# Refining an Antibody Fv against an OmpR/PhoB-Type Domain

The target is the OmpR/PhoB-type domain-containing protein from Serratia.

Target sequence: MLMGIMKGEIYGFLIDEEILFDINKKRLIRFSDDTELRAVTISAVSLSVNLVRLLTLLLTSEKGVVVSKNDILNNVWEDNNLSSSSQRLWHAINELRRKLMAMGLSSDFISSVRDSGYFINNHKVTPLFYG

Starting antibody, VH then VL, each numbered sequentially from its own first residue: VH: EVQLVQSGAEVKKPGASVKVSCKASGYDSTEPLTYWVRQAPGQGLEWIGEIFLNSGSANFNEKFKSRATLTVDTSTSTAYLELSSLRSEDTAVYYCARLNPDSYWGQGTLVTVSS VL: DIQMTQSPSSLSASVGDRVTITCKASQNILTWLAWFQQKPGKAPKGLIRSASTLLSGVPSRFSGSGSGTDFTLTISSLQPEDFATYYCQQSASSVLTFGQGTKVEIK

No laboratory measurements enter this account; the structures and the binding outcomes alike are computational predictions.

## Trial 1: VH Ser103Tyr

Under VH Ser103Tyr, predicted affinity for the target goes up, and the change is carried forward into the baseline. In the starting design, VH Ser103 sits in CDR-H3 without a lasting contact to the target. Tyr103 reaches target Glu62, though only lightly in this model. Nearby, VH Asn100 gains a side-chain hydrogen bond to the backbone of target Gly64, while VH Asn54 loses its bond to target Asn121. A plausible reason for the gain is that tyrosine, larger than serine and still polar, can reach a charged residue that serine cannot.

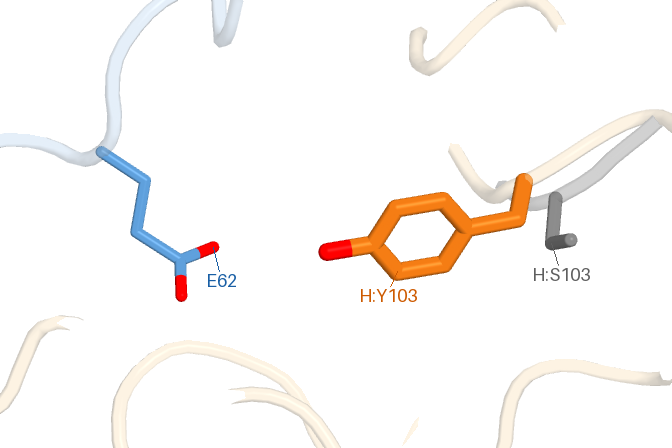
Close-up of VH Ser103Tyr, with the old side chain in gray, the new one in orange and target Glu62 in blue. Throughout, dashed lines are the polar contacts of just the one model drawn; a bond that most other predictions lack is treated as absent in the text.

## Trial 2: VH Asn59Tyr / VL Ser91Tyr / VL Ser93Tyr

The VH Asn59Tyr / VL Ser91Tyr / VL Ser93Tyr variant is built from the baseline. Toward the target, it is predicted to be much the weaker binder, so the baseline stands. Before the changes, VH Asn59 in CDR-H2 hydrogen-bonds to target Asn122. In CDR-L3, VL Ser91 lightly touches target Glu62 and Lys63, and the backbone of VL Ser93 hydrogen-bonds to Lys63. The model cannot place the variant reliably, so its new contacts are unknown. Three added aromatic rings may crowd the interface, but the trial cannot show which one does the harm.

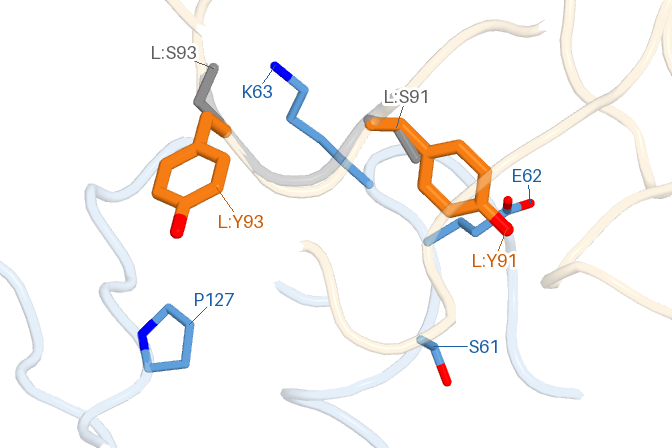
Close-up of VL Ser91Tyr and VL Ser93Tyr, with the variant laid onto the earlier design's pose beside target Ser61, Glu62, Lys63 and Pro127.

## Trial 3: VL Ser93Leu

In the VL Ser93Leu variant, recognition of the target is predicted to be improved over the baseline, and leucine is carried forward. VL Ser93 offers Lys63 a hydrogen bond from its backbone. Leu93 gives that up and instead lies against target Thr126, on a neighboring strand. In CDR-L1, VL Leu30 and VL Trp32 both gain contact with target Phe13. The likely benefit is greater nonpolar contact, which here outweighs one lost hydrogen bond.

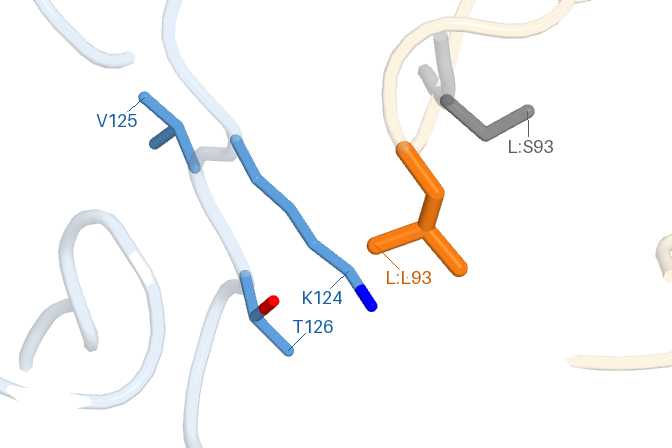
Close-up of VL Ser93Leu beside target Lys124, Val125 and Thr126.

## Trial 4: VH Leu33Asp / VH Tyr103Glu / VL Ser91Gly

The predicted interaction between the target and the VH Leu33Asp / VH Tyr103Glu / VL Ser91Gly variant suffers badly, and the baseline is kept. There, VH Leu33 in CDR-H1 rests on target Gly64, VH Tyr103 now hydrogen-bonds to target Glu62, and VL Ser91 makes slight contact with Glu62 and Lys63. No reliable pose is available for the variant. One likely problem is Glu103, whose negative charge would face the like charge of Glu62; the shares of the other two changes remain unknown.

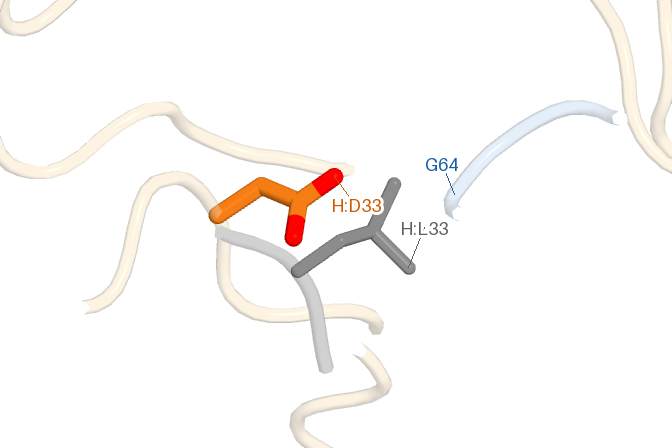
Close-up of VH Leu33Asp beside target Gly64.

## Trial 5: VH Thr30Glu

By the model's reckoning, the VH Thr30Glu variant is about as good a binder as the baseline, which is left unchanged. VH Thr30, in CDR-H1, lies against target Val113. Glu30 trades that contact for a side-chain hydrogen bond to the backbone of target Arg114. Across the interface, VL Leu30 and VL Trp32 lose their contact with Phe13. The new polar bond may simply offset the lost packing.

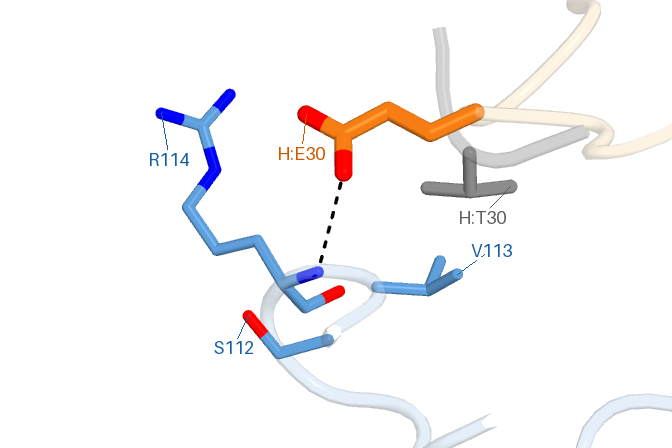
Close-up of VH Thr30Glu beside target Ser112, Val113 and Arg114.

## Trial 6: VH Leu99Val / VL Val95Thr / VL Leu96Arg

Under VH Leu99Val / VL Val95Thr / VL Leu96Arg, predicted affinity for the target goes up by a large margin, and all three changes join the baseline. The original residues, in CDR-H3 and CDR-L3, only graze the loop around target Lys63. Val99 settles against Gly64 and Val65, and the backbone of Thr95 hydrogen-bonds to Lys63, while VL Ser94 loses a similar bond. Arg96 forms a salt bridge with Glu62 and a side-chain hydrogen bond to the backbone of Lys63, despite lying near that lysine's like charge. The opposite charges of Arg96 and Glu62 probably help, but the gain belongs to the three changes together.

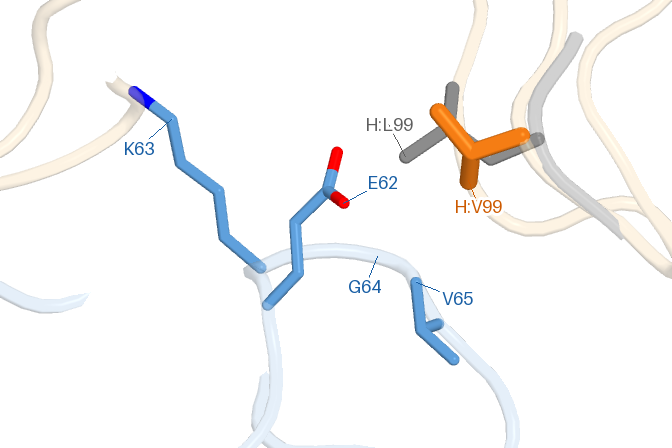
Close-up of VH Leu99Val beside target Glu62, Lys63, Gly64 and Val65.

## Trial 7: VH Asn100Asp / VH Tyr103Phe / VL Arg49Pro

The VH Asn100Asp / VH Tyr103Phe / VL Arg49Pro variant is built from the baseline. Toward the target, it is predicted to be far the weaker binder, and the baseline stays. VH Asn100 hydrogen-bonds through its side chain to the backbones of Gly64 and Val66; Asp100 keeps only the bond to Val66. Phe103 loses both the hydrogen bond and the packing that Tyr103 has with Glu62. In the VL framework, Arg49 lies against Val65, whereas Pro49 merely grazes Glu62. Phenylalanine lacks tyrosine's hydroxyl, which probably contributes to the loss, though no single change can be blamed.

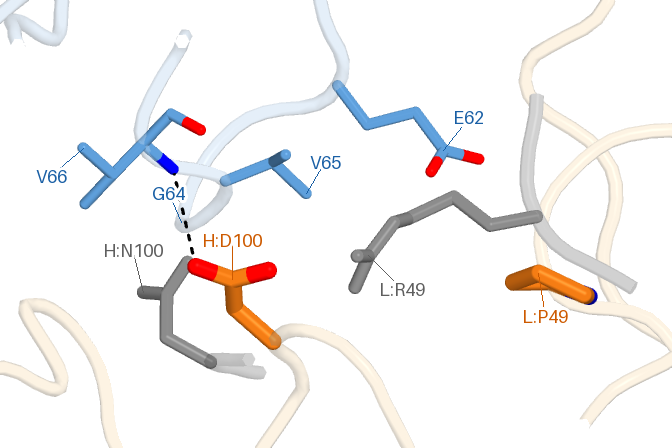
Close-up of VH Asn100Asp and VL Arg49Pro beside target Glu62, Gly64, Val65 and Val66.

## Trial 8: VH Tyr103Leu / VL Leu93Arg / VL Thr95Tyr

In the VH Tyr103Leu / VL Leu93Arg / VL Thr95Tyr variant, recognition of the target is predicted to be poorer than in the baseline, so none of the changes is kept. Leu103 has no lasting contact with the target and cannot replace Tyr103's hydrogen bond to Glu62. Arg93 only skims Val125, Thr126 and Pro127, where Leu93 packs against Thr126. Tyr95 retains the backbone bond to Lys63. VL Arg96, itself unchanged, loses its salt bridge with Glu62. Fewer favorable interactions around Glu62 may explain the decline, but the three changes are not separated.

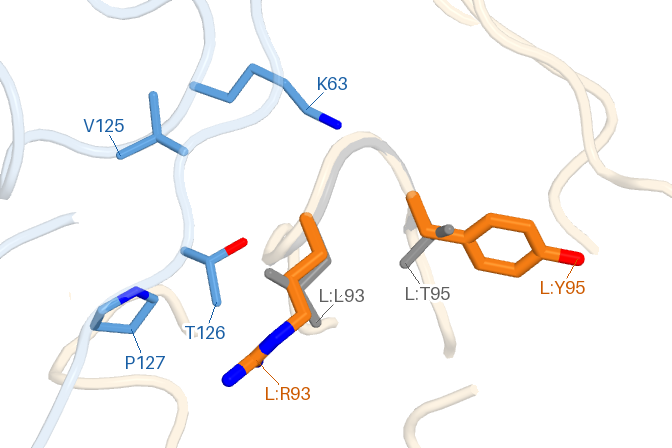
Close-up of VL Leu93Arg and VL Thr95Tyr beside target Lys63, Val125, Thr126 and Pro127.

## Trial 9: VH Glu50Tyr / VL Trp32Leu / VL Arg49Leu

The predicted interaction between the target and the VH Glu50Tyr / VL Trp32Leu / VL Arg49Leu variant suffers severely, and the baseline remains in place. VH Glu50, in CDR-H2, forms a salt bridge with Lys63; Tyr50 still touches that lysine and gains a hydrogen bond to Asn122, but carries no charge to pair with it. VL Trp32 contacts Phe13, Thr60 and Pro127 and hydrogen-bonds to the backbones of Thr60 and Ser61. Leu32 loses those bonds and the contacts with Phe13 and Pro127. Leu49 touches Val65 only lightly. Losing the charge pair and the broad tryptophan contact is a likely cause, in unknown proportion.

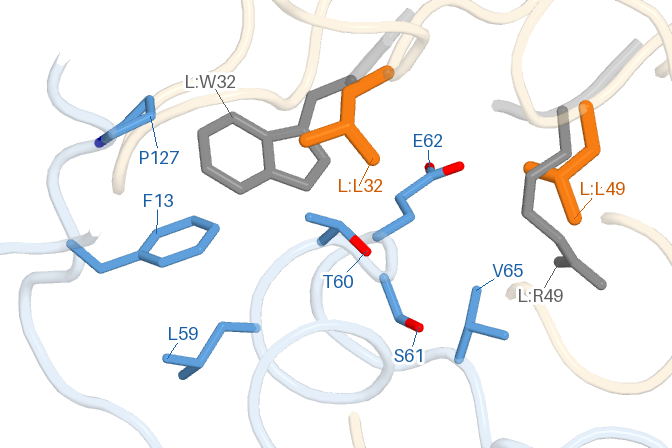
Close-up of VL Trp32Leu and VL Arg49Leu beside target Phe13, Leu59, Thr60, Ser61, Glu62, Val65 and Pro127.

## Trial 10: VH Ala58Thr

By the model's reckoning, the VH Ala58Thr variant is about as good a binder as the baseline, and alanine stays. VH Ala58, in CDR-H2, has only slight contact with target Asn122. Thr58 hydrogen-bonds to Asn122 through its backbone, not its new hydroxyl. The contacts do not explain why this added bond brings no predicted gain.

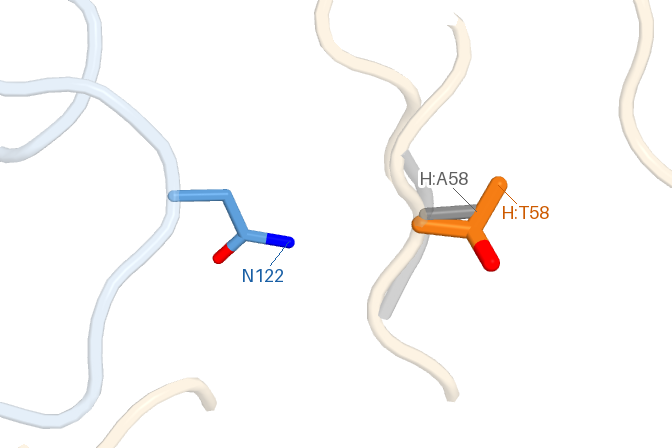
Close-up of VH Ala58Thr beside target Asn122.

## Trial 11: VL Leu93Glu

Under VL Leu93Glu, predicted affinity for the target holds about steady, so leucine remains in the baseline. Leu93 packs against Thr126; Glu93 instead makes light contact with Lys63, Lys124, Val125 and Thr126. Elsewhere, VH Leu33 gains contact with Lys63 as VH Glu50 loses its packing there. Glutamate's negative charge near two lysines may compensate for the lost nonpolar contact.

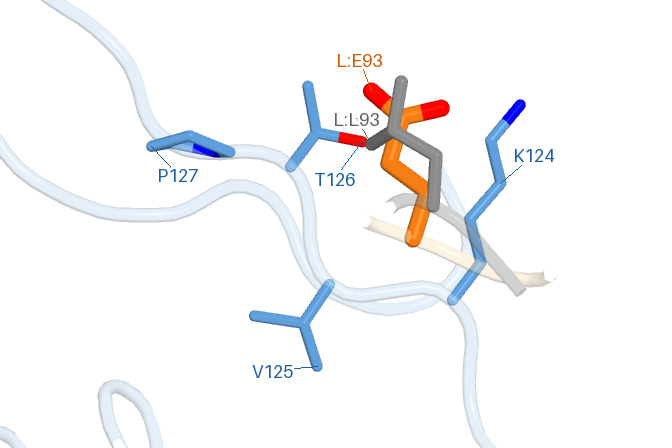
Close-up of VL Leu93Glu beside target Lys124, Val125, Thr126 and Pro127.

## Trial 12: VH Asn59Pro / VL Asn28Asp / VL Arg96Ala

The VH Asn59Pro / VL Asn28Asp / VL Arg96Ala variant is built from the baseline. Toward the target, it is predicted to be much the weaker binder, and the changes are dropped. Pro59 rests on Asn122 but loses Asn59's hydrogen bond to it. Asp28, in CDR-L1, keeps its predecessor's contact with Phe129. Ala96 barely reaches Lys63 and has neither the charge nor the length to replace Arg96's salt bridge with Glu62. That loss is a likely contributor, although Pro59 may also matter.

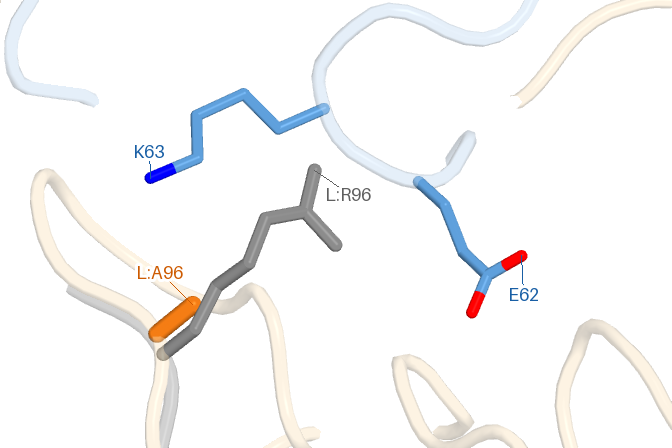
Close-up of VL Arg96Ala beside target Glu62 and Lys63.

## Trial 13: VH Glu50Gly / VH Asn100Leu / VL Leu30Asn

In the VH Glu50Gly / VH Asn100Leu / VL Leu30Asn variant, recognition of the target is predicted to be far poorer than in the baseline, which is retained. Gly50 loses all lasting contact with the target, including the salt bridge to Lys63. Leu100 only brushes Val65 and makes none of Asn100's hydrogen bonds to the backbones of Gly64 and Val66. Asn30 keeps contact with Ile10 and Phe129 but loses Phe13 and Pro127. The missing charge and polar bonds probably weaken the interface, though the trial cannot rank them.

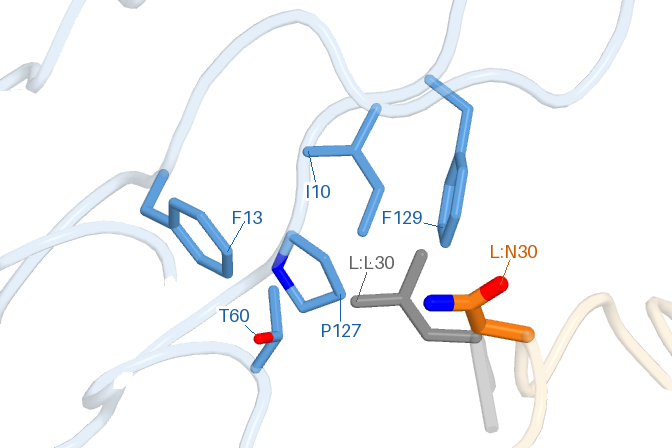
Close-up of VL Leu30Asn beside target Ile10, Phe13, Thr60, Pro127 and Phe129.

## Trial 14: VH Ser57Phe

The predicted interaction between the target and the VH Ser57Phe variant suffers, and serine is kept. VH Ser57, in CDR-H2, both touches Asn122 and hydrogen-bonds to it. Phe57 keeps the touch but not the bond, and VH Asn54 loses its hydrogen bond to Asn121. A nonpolar ring probably suits this polar asparagine pair less well than a small hydroxyl.

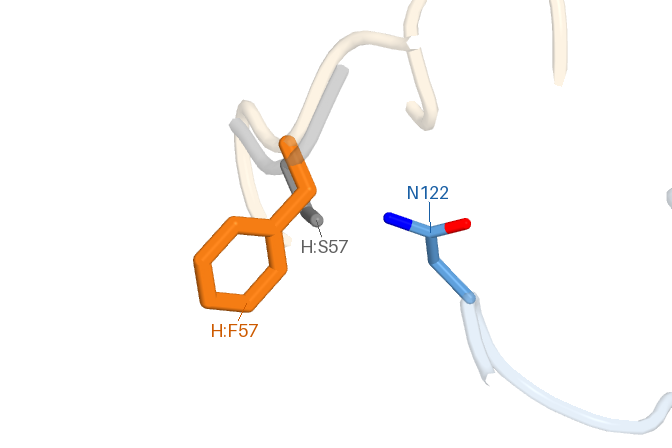
Close-up of VH Ser57Phe beside target Asn122.

## The Overall Best Design

The best design is the variant from Trial 6. It combines VH Ser103Tyr, VH Leu99Val, VL Ser93Leu, VL Val95Thr and VL Leu96Arg, and is predicted to bind far better than the starting antibody.

Final antibody, VH then VL: VH: EVQLVQSGAEVKKPGASVKVSCKASGYDSTEPLTYWVRQAPGQGLEWIGEIFLNSGSANFNEKFKSRATLTVDTSTSTAYLELSSLRSEDTAVYYCARVNPDYYWGQGTLVTVSS VL: DIQMTQSPSSLSASVGDRVTITCKASQNILTWLAWFQQKPGKAPKGLIRSASTLLSGVPSRFSGSGSGTDFTLTISSLQPEDFATYYCQQSALSTRTFGQGTKVEIK

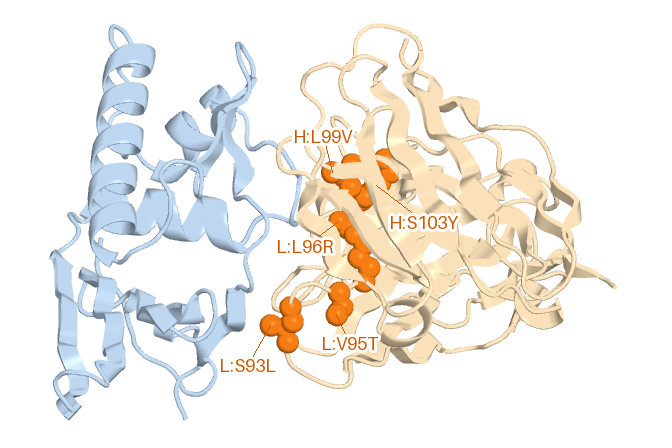
The whole final complex, with the target in pale blue, the antibody in pale orange and the side chains that differ from the start as orange spheres.

## What This Target Wants from a Binder

The predictions favor a binder that matches the charges of the Glu62–Lys63 loop. VH Glu50 and VL Arg96 pair with Lys63 and Glu62 respectively, and the groups that replace either one fare worse. VH position 103 favors tyrosine: adding it alone helps, while groups containing glutamate, phenylalanine or leucine there all lose.

Beside this loop, VH Asn100 supplies side-chain hydrogen bonds to the target's backbone. VH Ser57 and VH Asn59 do the same for the Asn122 side chain. Only the serine is tested alone, and a bulky nonpolar replacement is unfavorable there.

Toward Phe13 and Pro127, the predictions favor broad, largely nonpolar side chains, such as VL Trp32 and VL Leu30, though the evidence comes from grouped changes. VL position 93 accepts leucine or glutamate about equally; arginine, near target lysines, appears only in a losing group. VH positions 30 and 58 tolerate the single changes tried. At VL position 91, tyrosine and glycine appear only in losing groups without reliable poses, so keeping serine is the cautious choice.